Substitutions in a minibinder against a DUF3263 domain-containing protein

The target is a DUF3263 domain-containing protein from Corynebacterium.

Target sequence: MPIHYLDLLAFEEKAPRSLGAKEEAIRELGLTPVRYYQMLNVAIDDPTVIAEYPLLTARLRRRRDTR

Starting binder sequence: SEEEEEIERITRRFKADLKILERLLKKVKNEEIRAKIKELMSSLKKGLKMKTAEEMKKISSFLALDYILMKVEEDEAEQAEAEAQ

All structures and binding outcomes here are computed predictions, not measurements.

(1) Binder Tyr67 to Asn is predicted to bind worse than the parent, the best design so far and here the starting sequence. From helix 4, the tyrosine lies against target Leu19, Glu23, Pro33 and Tyr37 and hydrogen-bonds to Glu23. Asparagine keeps only the Tyr37 contact, and a new salt bridge from binder Lys36 to target Glu23 apparently cannot compensate.

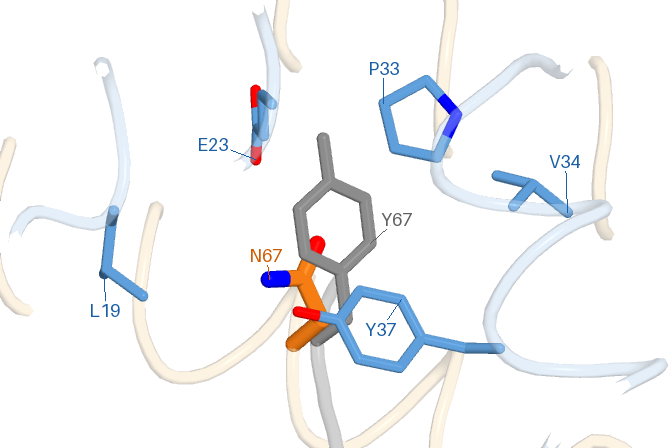
Tyr67 to Asn, with the old side chain in gray, the new one in orange, and target Leu19, Glu23, Pro33 and Tyr37 in blue. Dashes in these pictures mark polar contacts in a single prediction; a bond that most other predictions lack is treated as absent in the text.

(2) With binder Phe62 to Leu, predicted binding stays about level. This helix 4 residue keeps its contact with target Arg64 and loses that with Arg67, while binder Leu63 also comes to touch Arg64. The aromatic ring seems dispensable, but the parent is unchanged.

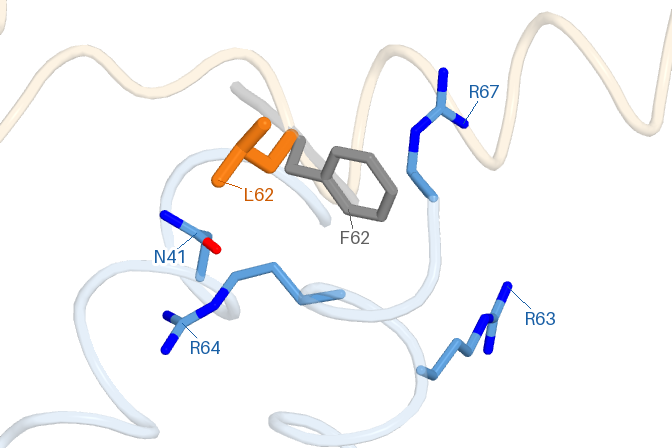
Phe62 to Leu, with target Arg63, Arg64 and Arg67.

(3) Binder Glu39 to Met is modelled as far looser than the parent. The glutamate, in helix 2, hydrogen-bonds to target Thr32 and rests against Thr32 and Val34. The variant has no reliable bound structure, perhaps because methionine offers similar length without the hydrogen-bonding carboxylate.

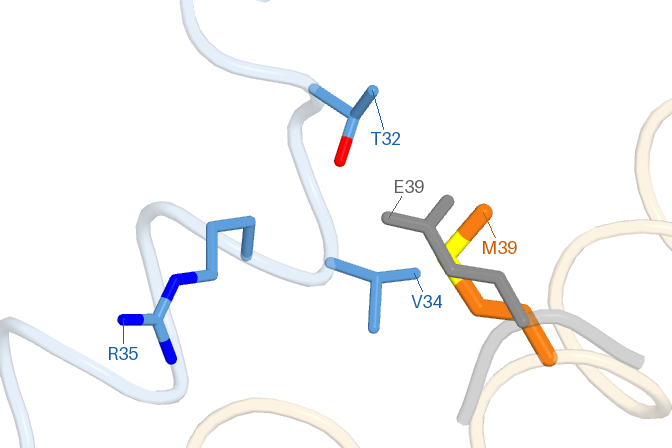
Glu39 to Met, with target Thr32, Val34 and Arg35.

(4) Binder Tyr67 to Arg gives, by prediction, a far worse binder. It cannot be placed on the target with confidence. A flexible, charged side chain is presumably a poor substitute for a ring that covers target Leu19, Pro33 and Tyr37, even with the acidic Glu23 nearby.

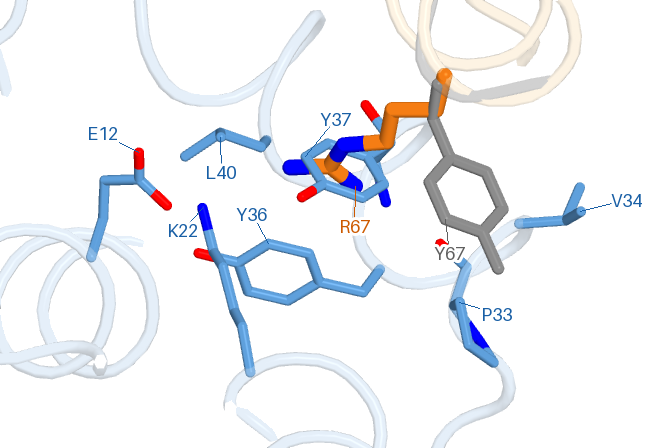
Tyr67 to Arg, laid onto the parent's pose, with target Lys22, Pro33 and Tyr37.

(5) Predicted binding goes up with binder Phe62 to Asp, and this variant becomes the parent. Aspartate keeps the contact with target Arg64 and loses Arg67, while binder Leu63 gains Arg64. Leucine gives the same pattern without benefit, so these contacts do not explain the gain. A plausible cause is the negative charge brought near target Arg63, Arg64 and Arg67.

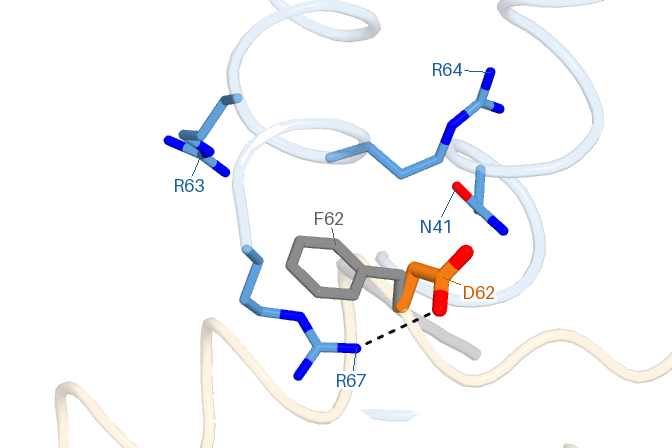
Phe62 to Asp, with target Arg63, Arg64 and Arg67.

(6) Binder Leu63 to Ser is expected to bind far more loosely than the parent. The helix 4 leucine nestles against target Tyr37, Leu40, Asn41 and Arg64. Serine adds a hydrogen bond to Asn41 but no longer reaches Leu40 or Arg64, and binder Asp66 loses its salt bridge to target Arg63. Nonpolar bulk appears to matter more here than the added bond.

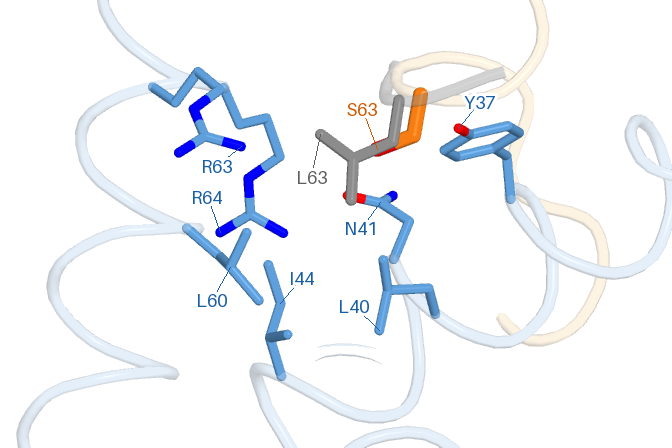
Leu63 to Ser, with target Tyr37, Leu40, Asn41 and Arg64.

(7) Binder Ser60 to Gln is computed to make a far worse binder. In the loop before helix 4, the serine hydrogen-bonds to target Asn41 and, through the backbone, to Gln38. No dependable complex emerges with glutamine, which may be too long for so close an approach.

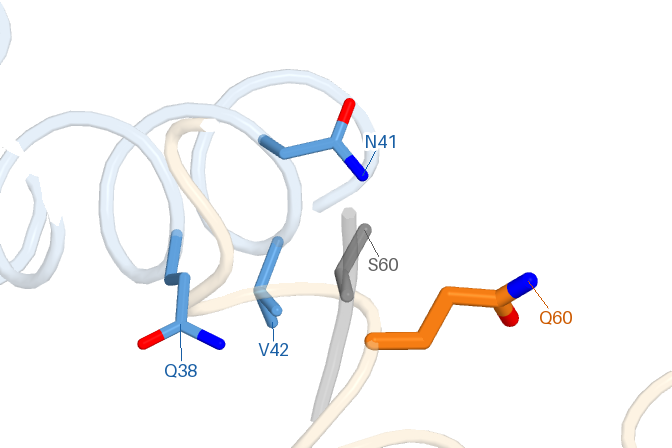
Ser60 to Gln, laid onto the parent's pose, with target Gln38, Asn41 and Val42.

(8) With binder Tyr67 to Leu, predicted binding goes down. Leucine preserves the contacts with target Leu19, Pro33 and Tyr37 but neither touches nor hydrogen-bonds to Glu23, which pairs with binder Lys36. Nonpolar contact alone thus seems insufficient, and tyrosine probably contributes through both its ring and its hydroxyl.

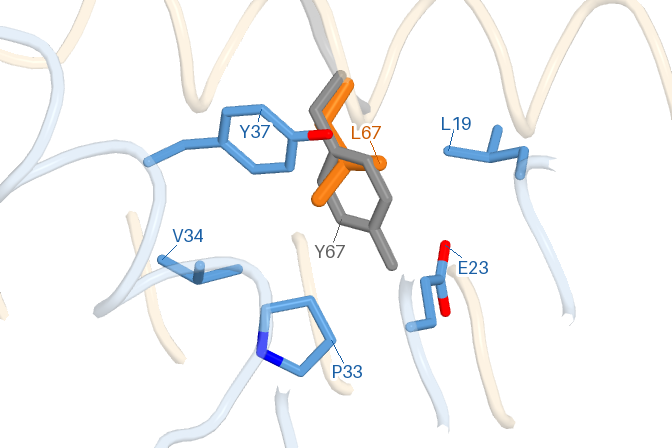
Tyr67 to Leu, with target Leu19, Glu23, Pro33 and Tyr37.

(9) The variant combining binder Leu65 to Trp and Lys71 to Leu is modelled as far looser than the parent. Both sites are in helix 4. Tryptophan reaches target Arg67 from a position that had no steady contact, whereas the new leucine only grazes target Leu19 and Glu23 and forfeits the lysine's salt bridge to Glu23. This variant alone cannot apportion the loss.

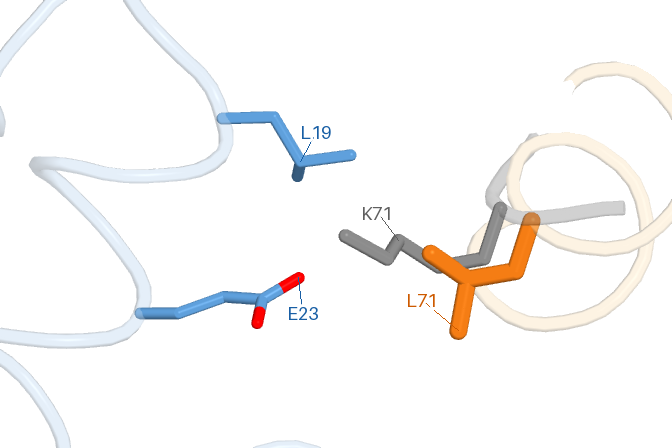
Lys71 to Leu, with target Leu19 and Glu23.

(10) Binder Ala64 to Ile together with Leu65 to Glu is predicted to give a far worse binder. In the parent's helix 4, Ala64 sits against target Tyr37 and Leu65 has no lasting partner. The variant's placement is uncertain. Isoleucine may crowd the interface, or glutamate may disturb the binder's own packing, but neither is tested alone.

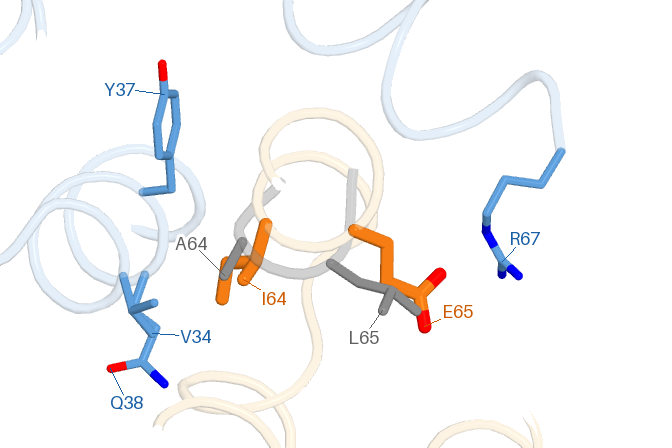
Ala64 to Ile and Leu65 to Glu, with target Val34, Tyr37, Gln38 and Arg67.

(11) Computed binding falls sharply with binder Leu63 to Arg. No trustworthy bound arrangement is found. The substitution would put a long, positive side chain against target Tyr37 and Leu40 and near target Arg63 and Arg64, a likely mismatch in both shape and charge.

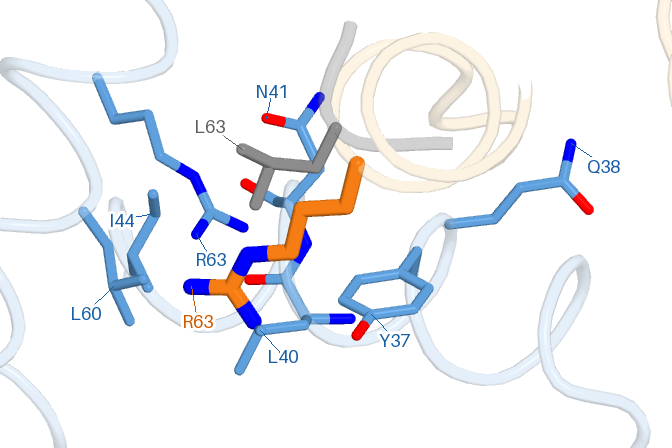
Leu63 to Arg, laid onto the parent's pose, with target Tyr37, Leu40, Asn41 and Arg63.

(12) Binder Glu39 to Ile comes out far looser than the parent in the prediction. Isoleucine loses the hydrogen bond to target Thr32 and only brushes Val34, and binder Leu40 also loses its hold on Val34. As with methionine, the result suggests that this position needs a polar partner for Thr32.

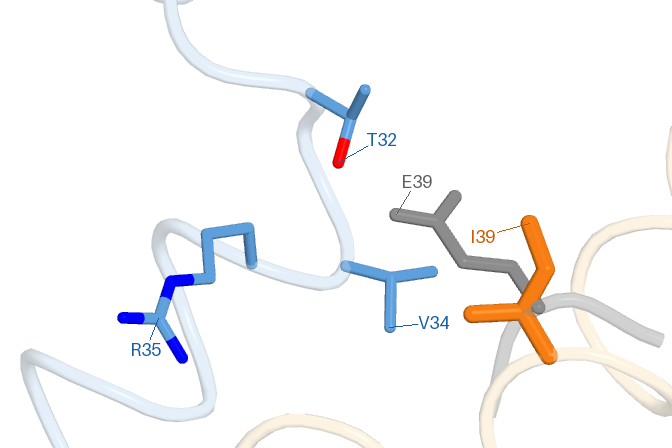
Glu39 to Ile, with target Thr32, Val34 and Arg35.

(13) Binder Lys58 to Gln is predicted to be a better binder and is carried forward. The lysine, in helix 3, makes only glancing contact with target Arg35 and Val42, whereas glutamine hydrogen-bonds to target Tyr5. The gain may reflect that bond, the removal of a positive charge near Arg35, or both.

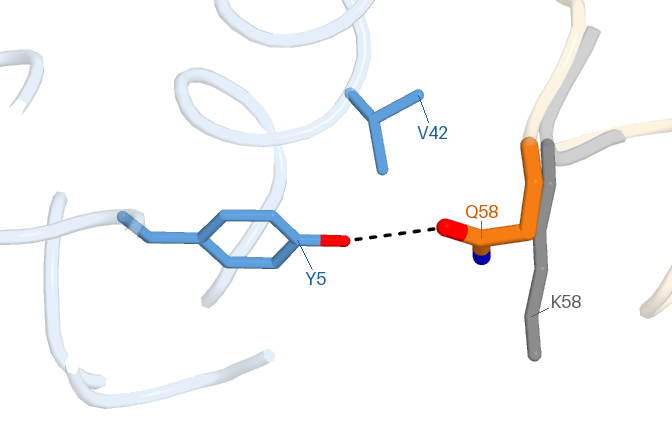
Lys58 to Gln, with target Tyr5 and Val42.

(14) With binder Lys57 to Arg and Ser60 to Gly, predicted binding rises, and both pass into the parent. In helix 3, arginine skims target Val42 just as lysine does. Glycine gives up a backbone hydrogen bond to target Asn41 and lightly touches Tyr37, Gln38, Asn41 and Val42. Target Arg67 switches its salt bridge from binder Asp66 to Asp62 and meets binder Leu65, though it also nears the like charge of binder Arg13. Glycine may let the loop resettle, but the two substitutions cannot be credited separately.

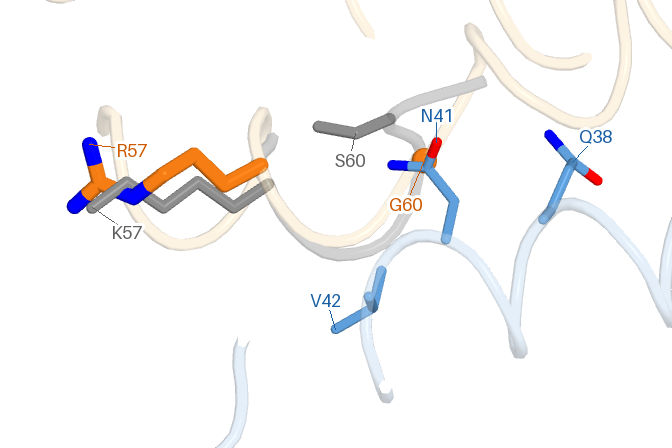
Ser60 to Gly and Lys57 to Arg, with target Gln38, Asn41 and Val42.

(15) Binder Leu63 to Val is expected to be looser than the parent. Valine retains target Tyr37, Asn41 and Arg64 but falls short of target Leu40, and binder Asp66 trades its salt bridge with target Arg63 for one with Arg67. Taken with serine and arginine, this suggests that both the reach and the nonpolar character of leucine matter.

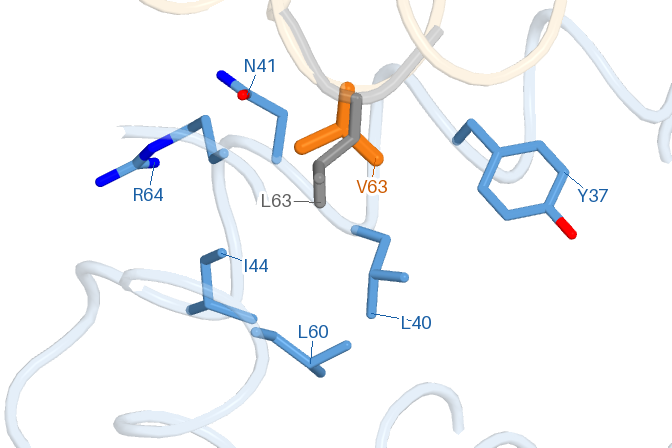
Leu63 to Val, with target Tyr37, Leu40, Asn41 and Arg64.

(16) Binder Glu74 to His gives a far worse binder in the computation. Either residue, in helix 4, scarcely reaches target Leu19. Elsewhere, binder Gln58 loses its hydrogen bond to target Tyr5, and binder Lys36 no longer lies close to target Arg27. The local contacts do not explain so large a loss.

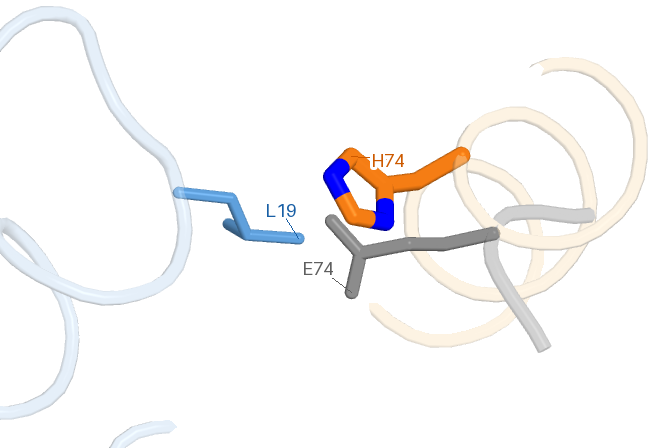
Glu74 to His, with target Leu19.

(17) With binder Leu40 to Val and Leu69 to Phe, modelled binding drops steeply. In helix 2, the shorter valine keeps target Val34 but loses Gln38, while phenylalanine gives position 69 in helix 4 a new contact with target Arg67. Backbone hydrogen bonds from binder Ile59 and Leu63 to target Gln38 and Asn41 also disappear. The interface seems to shift, and either substitution could be responsible.

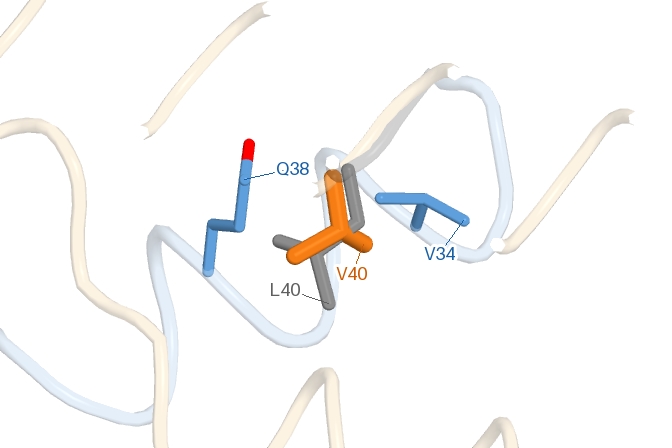
Leu40 to Val, with target Val34 and Gln38.

(18) Binder Lys71 to Leu, now alone, is predicted to be about as tight as the parent and is not retained. The salt bridge to target Glu23 is again lost, but binder Lys36 forms one instead, which may compensate. This points to Leu65 to Trp as the likelier source of the loss in variant 9, although the parents differ.

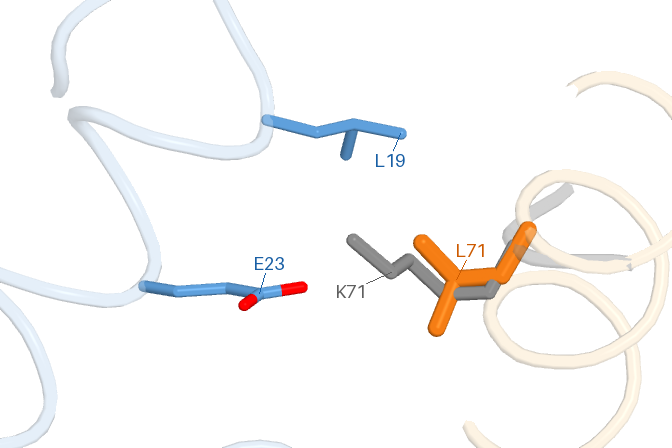
Lys71 to Leu, with target Leu19 and Glu23.

(19) Binder Lys36 to Tyr is, by prediction, a roughly neutral change, and the parent stands. In helix 2, tyrosine replaces a like-charge approach to target Arg27 with a hydrogen bond and touches target Pro33 as well as Val34. Binder Glu32 gains a salt bridge to Arg27 but also nears target Glu23, and binder Tyr67 loses contact with Val34. These effects may cancel.

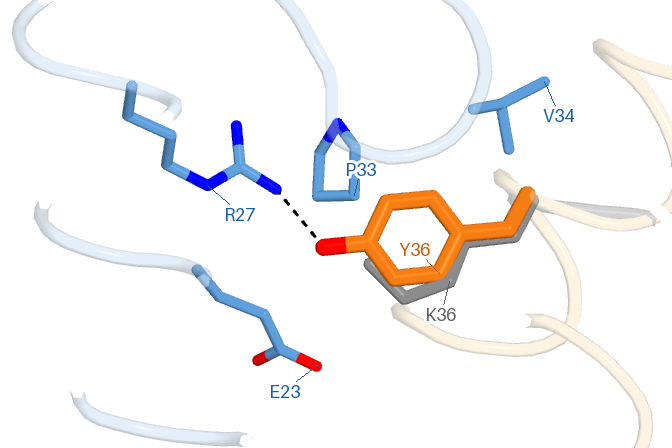
Lys36 to Tyr, with target Glu23, Arg27, Pro33 and Val34.

The best design overall is variant 14, which carries Lys57 to Arg, Lys58 to Gln, Ser60 to Gly and Phe62 to Asp. It is predicted to bind far better than the starting design, and its interface is modelled with confidence.

Final binder sequence: SEEEEEIERITRRFKADLKILERLLKKVKNEEIRAKIKELMSSLKKGLKMKTAEEMRQIGSDLALDYILMKVEEDEAEQAEAEAQ

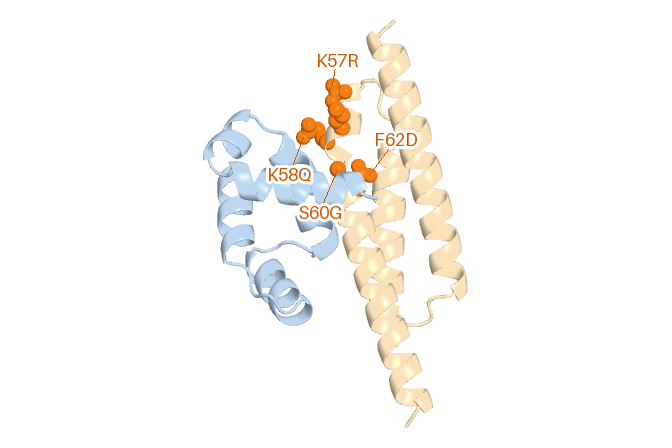
The final complex, with the target in pale blue, the binder in pale orange, and side chains that differ from the start as orange spheres.

The predictions favor an interface carried by binder positions 39, 63 and 67, where every replacement tried is unfavorable. Position 39 does best with glutamate, which hydrogen-bonds to target Thr32. Position 63 prefers leucine, nonpolar and long enough to reach target Leu40 beside Tyr37. Position 67 prefers tyrosine, which covers target Leu19, Pro33 and Tyr37 while hydrogen-bonding to Glu23.

Around these, the predictions favor aspartate at binder position 62, facing the target's arginines, and glutamine at 58, within reach of target Tyr5. They also favor a small residue at 60, with glycine supported only in combination with binder Arg57. Binder positions 36 and 71 appear more tolerant, accepting tyrosine and leucine respectively.

The binder substitutions to avoid, on this computed evidence, are nonpolar residues at 39, shorter or positive ones at 63, loss of the tyrosine at 67, glutamine at 60 and histidine at 74. Added bulk at 64, 65 and 69 is also suspect, although each is examined only alongside another substitution.